The binder covers a mostly helical surface near the C-terminal end of its target, where leucines, alanines and exposed backbone run on into a loop-like tail. The target is a MerR family DNA-binding transcriptional regulator from Microbacteriaceae, possibly just one domain of it, and the binder is a nanobody of 125 residues. All structures here are predicted, and every effect on binding is judged from those models rather than measured.

Target sequence: MELTHTSPDDVLVGVSEAAHLAQLSADTIRRYADTGKLASTRTPGNQRRFRKRDVLALIPAPALAEGAA

Starting nanobody: QVQLQESGGGLVQAGGSLRLSCAASGRTDGIQPMGWFRKAPGKEREFVAAINVITGETYYADSVKGRFAFSRDNAKNTVYLQMNSLKPEDTAVYYCVALELLGGSKSRLGRKFYWGQGTQVTVSS

The two are predicted to dock like this:
Amino acid sequence: MELTHTSPDDVLVGVSEAAHLAQLSADTIRRYADTGKLASTRTPGNQRRFRKRDVLALIPAPALAEGAA
Amino acid sequence: QVQLQESGGGLVQAGGSLRLSCAASGRTDGIQPMGWFRKAPGKEREFVAAINVITGETYYADSVKGRFAFSRDNAKNTVYLQMNSLKPEDTAVYYCVALELLGGSKSRLGRKFYWGQGTQVTVSS
């Protein structure tokens, strides 16, 4: 799935895309949803959705410093 | 593709201030965090500062703590670095940098760093 929007607050992603964006396993994303570390909603088909902003926020600022090479 | 455009560099006397700007364009909806590196002649490129553009968390190199401060304008995909109490040793080309984490079924997990072309900051005594 390609996301072409500018970053509006209401962009939602599923578990697979959330895992991709944060470089976490799908199981980790599900666990974060279950524990409340990552806010989630469910579709009428019982599929999890996450705000893209909340997923990207998981990446800490110090990660940028690793680009020093 | 993401493009980063720096501005705000220039010549300033020691003790002075400058405000750097970095505007991101292109497919920016997957980039976070953003920040700055600098390269002085004869020295290795060094990390200066980073911001989590969503939470506002900041992280600074020890050499700039207390003198440099971030702000951001999320509506414009722009981050700002206020540089105060500038010293001759701050003289460098400053590069805006942004991170995109890469993963998924088509690629190995990895990190992609986007770099601007740089803006010169010169601090005279």

Residues are numbered sequentially along each chain, not by an antibody scheme. Swaps are always in the nanobody, and each mutant is compared with the reference, the best design so far.

The first mutant changes P to A at position 33, in CDR1, where the proline rests against target A61 and L64. The predicted binding is far looser than that of the reference, the starting design. No reliable bound arrangement emerges. Alanine offers less nonpolar surface and frees a backbone that proline restrains, and either change could matter.

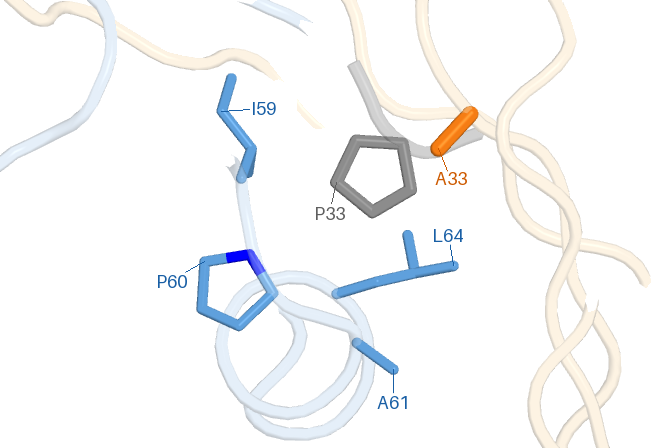
P to A at position 33 near target I59, P60, A61 and L64, with the old side chain gray, the new one orange and target residues blue. Each close-up shows one of several predicted models, with close polar atoms joined by dashes; only those that persist from model to model count as bonds in the text.

The next mutant pairs D to F at position 29, in CDR1, with L to F at position 102, in CDR3. The aspartate grazes target L56, and the leucine has no steady partner. Modelling suggests poorer binding. F29 only brushes target D9, and F102 finds nothing lasting. Binder F113 and W115 gain contact with target A68, but binder Q32, F37 and I54 lose packing on target L56, G67 and R53, respectively. The new rings seem to shift the fit without adding to it.

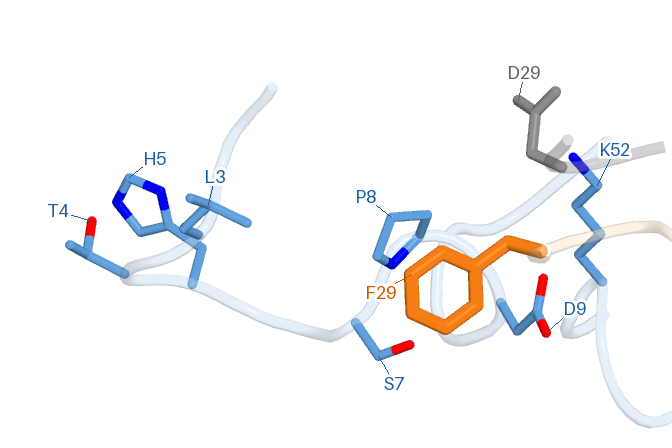
D to F at position 29, with target L3, H5, D9 and K52.

Binder Q32, in CDR1, hydrogen-bonds to the backbone of target L56 and I59 and packs against L56. With Q to V at position 32, the model looks like a big step backward, and the complex is left uncertain. Valine is shorter and has no amide, so it presumably cannot replace those bonds.

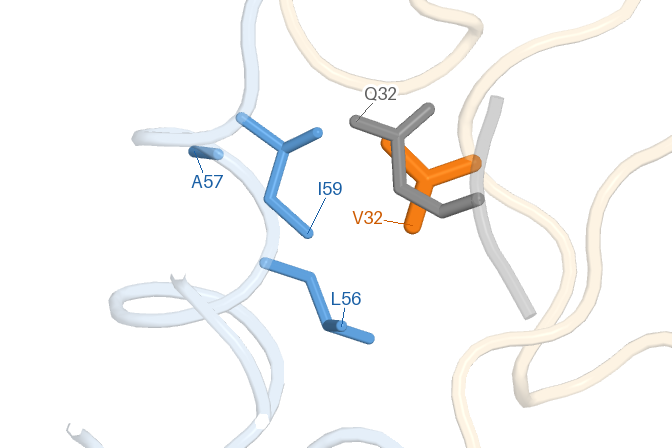
Q to V at position 32, with target L56, A57 and I59.

Another mutant combines D to N at position 29 with T to G at position 55, in CDR2. The old residues lightly touch target L56 and A57, respectively. Edited this way, the nanobody is expected to bind much less strongly, and it has no dependable placement. Losing a charge or loosening CDR2 might be responsible, but such faint contacts do not explain the result.

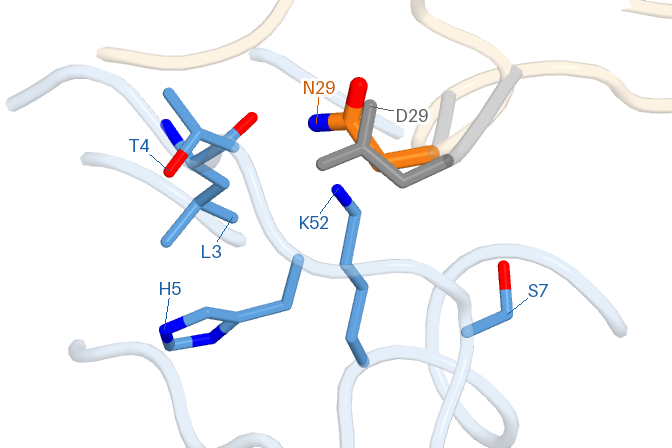
D to N at position 29, overlaid on the reference pose, with target T4, H5, S7 and K52.

Binder E57, in CDR2, lies against target A61 and hydrogen-bonds to its backbone. With E to I at position 57, the binder is predicted to hold the target far less firmly. The model settles on no clear complex. A branched, nonpolar side chain may fit badly beside exposed backbone.

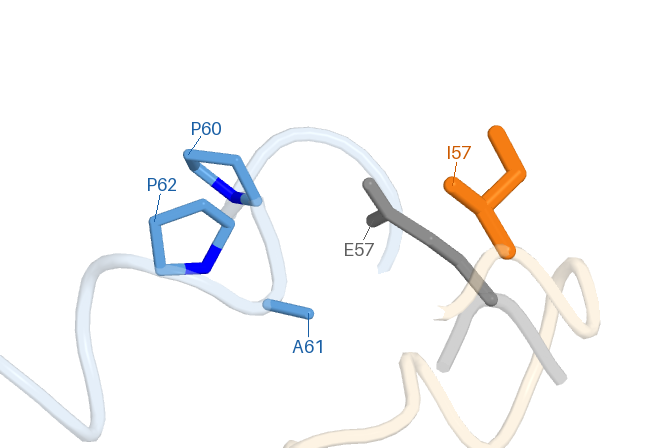
E to I at position 57, with target P60, A61 and P62.

In CDR3, binder F113 packs against target L64 and G67. Setting F to H at position 113 against the reference, the computed advantage goes to the mutant. Histidine hydrogen-bonds to the backbone of target L64 and E66 and packs on A68. Binder W115 also reaches A68, while binder F37 loses target G67. The likely reason is that histidine keeps a flat ring and adds polar nitrogens, which suit the exposed backbone where the helix gives way to the tail. This mutant becomes the reference, and H113 is carried forward.

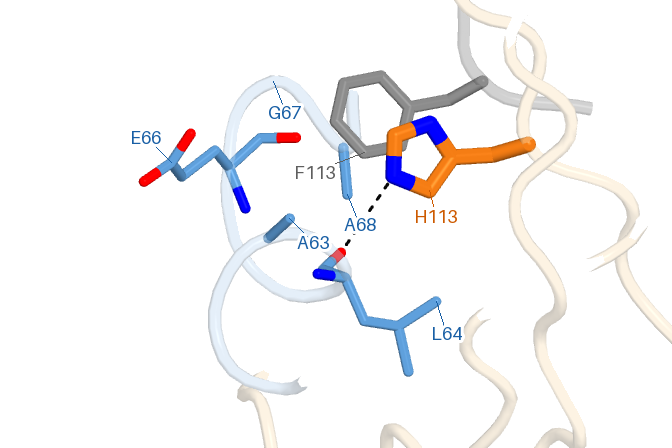
F to H at position 113, with target L64, E66, G67 and A68.

Two CDR2 swaps follow together, I to V at position 51 and I to M at position 54. I51 skims target A61, while I54 packs on target R53, L56 and A57. The binder is predicted to be looser than the reference. V51 still skims A61, and M54 keeps L56 and A57 but lets go of R53. Binder E57 gains target P60, and binder L101 trades target Q23 for L56. Reduced coverage of the helix may be the cost, although neither swap is tested alone.

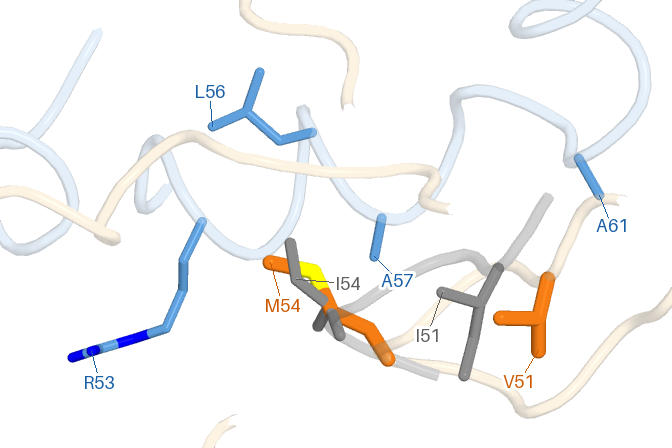
I to M at position 54 and I to V at position 51, with target R53, L56, A57 and A61.

G to S at position 35 adds a side chain at the end of CDR1, where glycine only just meets target L64. The calculation suggests much poorer binding and yields no trustworthy complex. Glycine may be leaving room for the target leucine, room that even serine would intrude on.

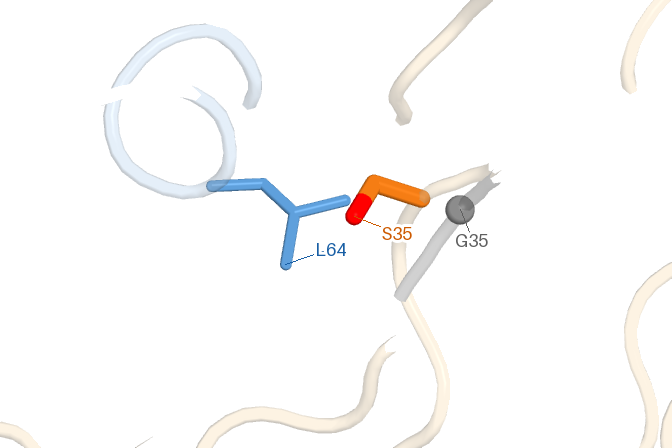
G to S at position 35, overlaid on the reference pose, with target L64.

The next mutant joins E to S at position 57 with R to F at position 108, in CDR3. The glutamate bonds to and packs on target A61, and the arginine has no regular contact. In the model this looks like a wash, so the reference stays. S57 merely brushes A61, and F108 remains unengaged. Unless the phenylalanine compensates indirectly, the glutamate's hydrogen bond is dispensable, and the earlier trouble with isoleucine more likely reflects its shape or nonpolar character.

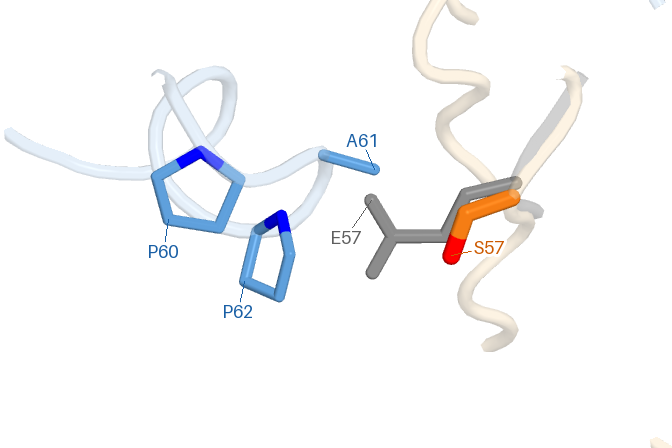
E to S at position 57, with target P60, A61 and P62.

Binder N52, in CDR2, hydrogen-bonds to the backbone of target A57 and I59. Here N to D at position 52 comes with R to Y at position 108, whose arginine lacks a steady partner. So edited, the nanobody is expected to bind much less strongly, with no convincing docked structure. Aspartate is the likelier cause, since it cannot donate hydrogen bonds to backbone carbonyls and position 108 has already accepted a ring. The pairing leaves this unproven.

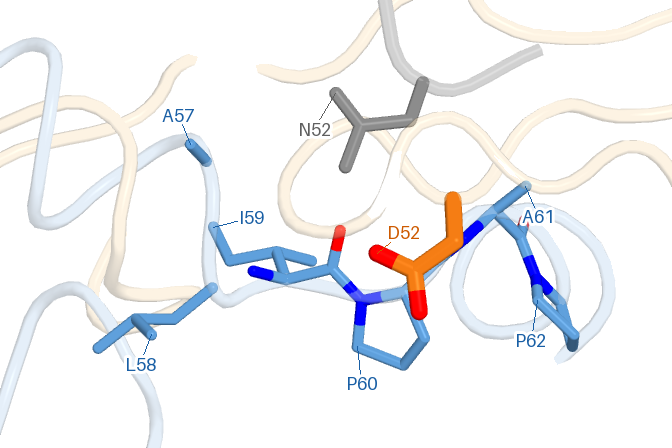
N to D at position 52, overlaid on the reference pose, with target A57, I59, P60 and A61.

Binder M34, in CDR1, has only a glancing contact with target L64. With M to Y at position 34, the modelled hold is far weaker, and the binder's position is unresolved. This residue usually points into a nanobody's core, so tyrosine may disturb the support beneath CDR1.

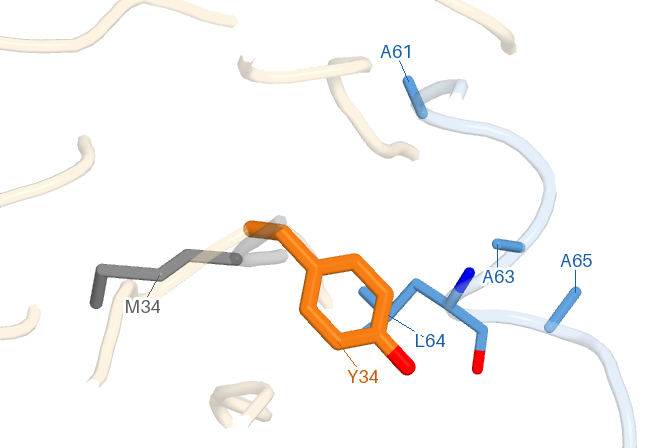
M to Y at position 34, overlaid on the reference pose, with target A61, A63, L64 and A65.

N to G at position 52 removes the amide that bonds to the backbone of target A57 and I59. The predicted advantage lies heavily with the reference, and the mutant gives no reliable complex. This swap stands alone, so it supports the inference that the amide anchors CDR2, though glycine's flexibility could contribute.

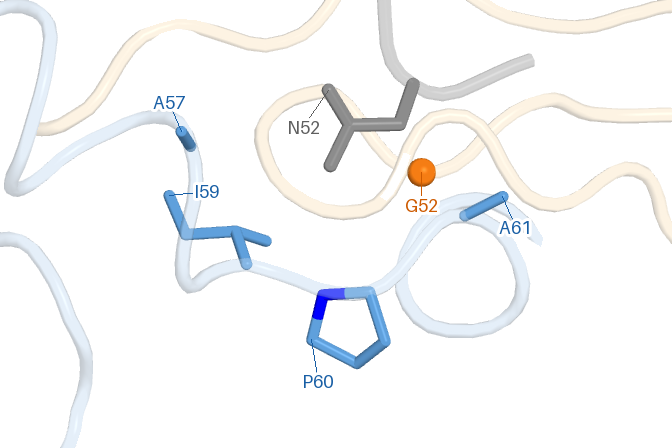
N to G at position 52, overlaid on the reference pose, with target A57, I59, P60 and A61.

M to L at position 34 replaces the methionine that grazes target L64 with a residue of similar size. Computed binding is far looser than the reference's, again without a clear placement. Target contacts do not explain this. As both leucine and tyrosine fare badly, the site may need methionine's flexible, unbranched shape.

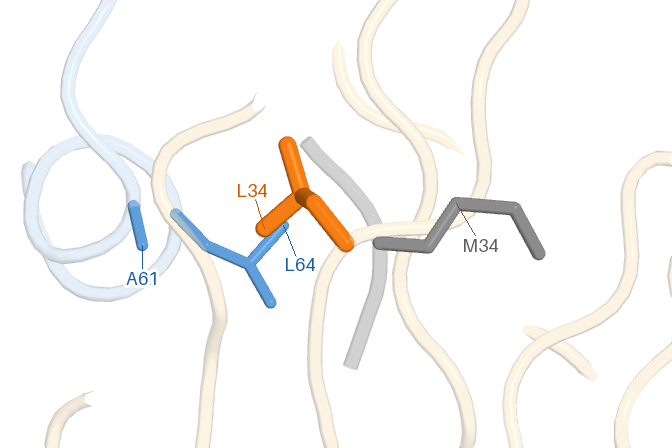
M to L at position 34, overlaid on the reference pose, with target A61 and L64.

Two CDR1 glycines change next, G to T at position 30 and G to D at position 35. G30 lightly touches target D9, K52 and L56, and G35 target L64. Modelling points to much poorer binding and leaves the complex undefined. A charge beside the target leucine would probably be unwelcome where even serine is, but threonine's share is unknown.

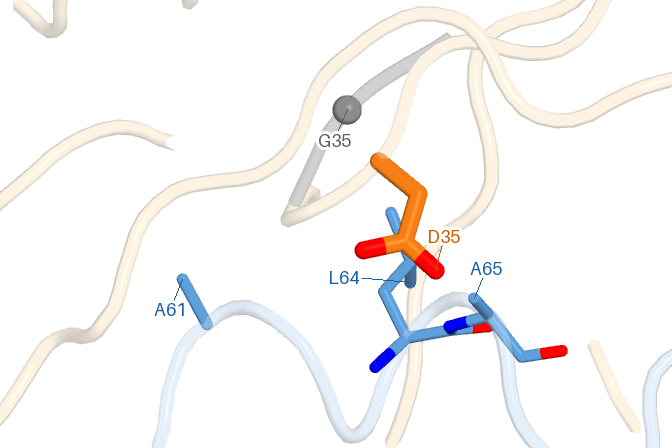
G to D at position 35, overlaid on the reference pose, with target A61, L64 and A65.

Binder L99, in CDR3, packs on target A63 and L64. L to F at position 99 looks like a long step backward in the prediction, which finds no credible bound state. Both residues are nonpolar, so the rigid ring is probably too large or the wrong shape for the space.

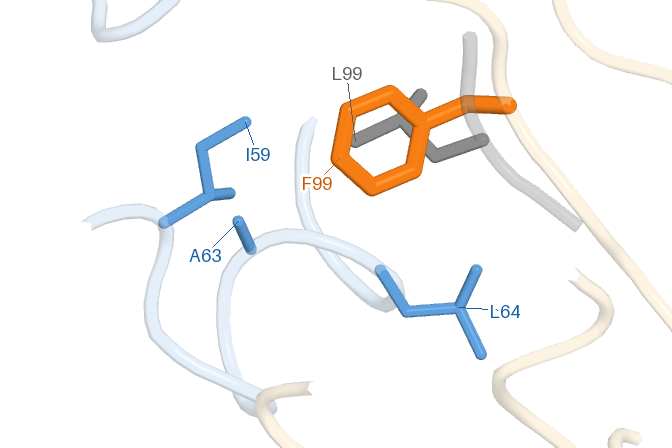
L to F at position 99, overlaid on the reference pose, with target I59, A63 and L64.

G to S at position 35 returns alongside L to I at position 109, in CDR3. The glycine borders target L64, and the leucine packs on target Q23. With both swaps, the nanobody is expected to bind much less strongly and cannot be placed reliably. Serine does this by itself, so little can be learned about isoleucine.

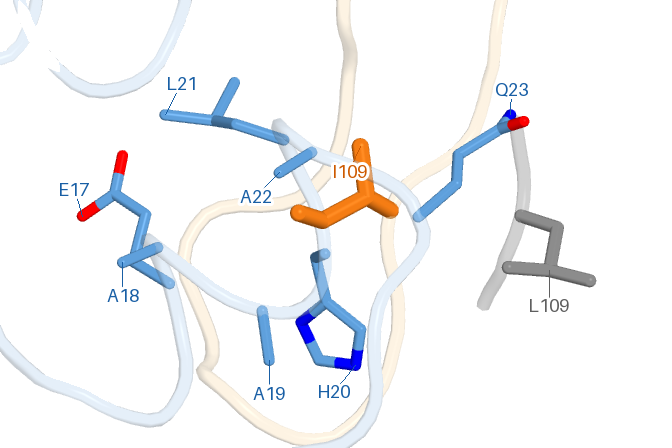
L to I at position 109, overlaid on the reference pose, with target H20, L21, A22 and Q23.

Another mutant combines G to S at position 30 with I to Y at position 54. The glycine skims target D9, K52 and L56, and the isoleucine lies on target R53, L56 and A57. The binder is predicted to hold the target more firmly. S30 hydrogen-bonds to target K52, and Y54 keeps all three of isoleucine's partners. A hydroxyl suits the lysine, and a broad ring may cover the arginine and its nonpolar neighbours well, though the credit cannot be divided. Both swaps join H113 in the new reference.

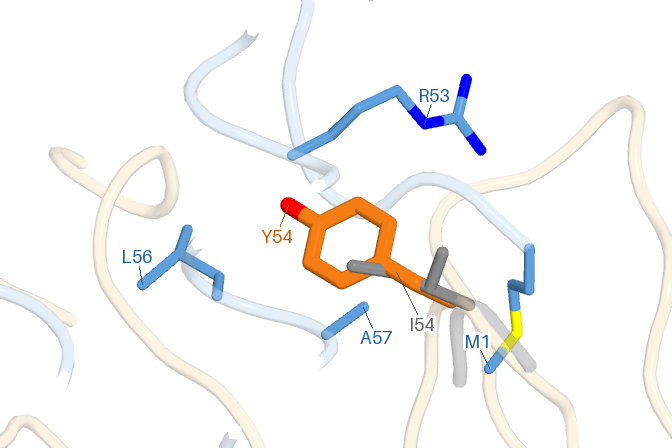
I to Y at position 54, with target M1, R53, L56 and A57.

Q to R at position 32 replaces the glutamine that packs on target L56 and bonds to the backbone of L56 and I59. The computed comparison strongly favors the reference, and the mutant has no well-defined complex. Arginine can donate hydrogen bonds, but it is longer and charged. Together with the valine result, this suggests that the site needs a neutral amide of glutamine's reach.

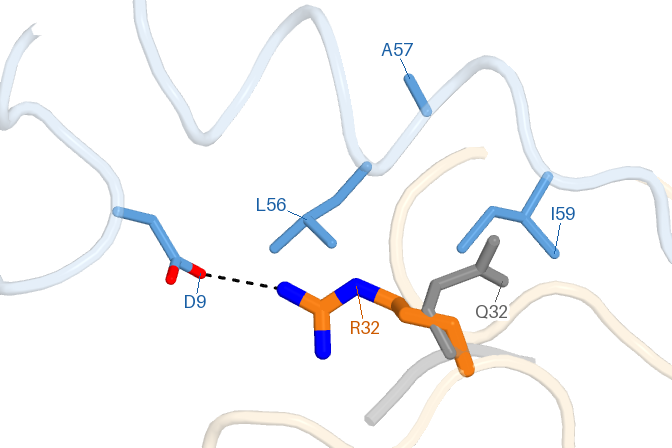
Q to R at position 32, with target D9, L56, A57 and I59.

The best design therefore carries G to S at position 30, I to Y at position 54 and F to H at position 113. It is predicted to bind far better than the starting nanobody, with moderate confidence in the modelled interface.

Final nanobody: QVQLQESGGGLVQAGGSLRLSCAASGRTDSIQPMGWFRKAPGKEREFVAAINVYTGETYYADSVKGRFAFSRDNAKNTVYLQMNSLKPEDTAVYYCVALELLGGSKSRLGRKHYWGQGTQVTVSS

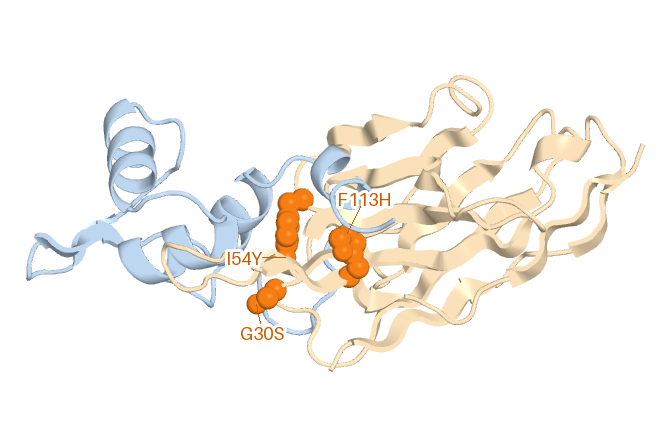
The whole final complex, with the target pale blue, the binder pale orange and side chains that differ from the start as orange spheres.

The predictions favor a binder that pairs with this target's exposed backbone and fits closely around its small nonpolar patch. Binder Q32 and N52 supply neutral amides to the backbone of target L56, A57 and I59, and H113 offers a polar ring to the backbone of target L64. Binder P33, A50, V97 and L99 surround that leucine, with G35 apparently leaving it room and M34 probably supporting the loop.

At the edges, the models favor S30 beside target K52 together with Y54 over target R53, and position 57 seems to prefer a polar residue. The final model also has salt bridges from binder D29 to target K52 and from binder R111 to target E66, while CDR3 reaches target H20, A22 and Q23. The predictions argue against replacing either amide, changing P33 or M34, adding bulk at positions 35 or 99, or placing isoleucine at 57. Aromatic rings added where they find no target partner bring no evident gain.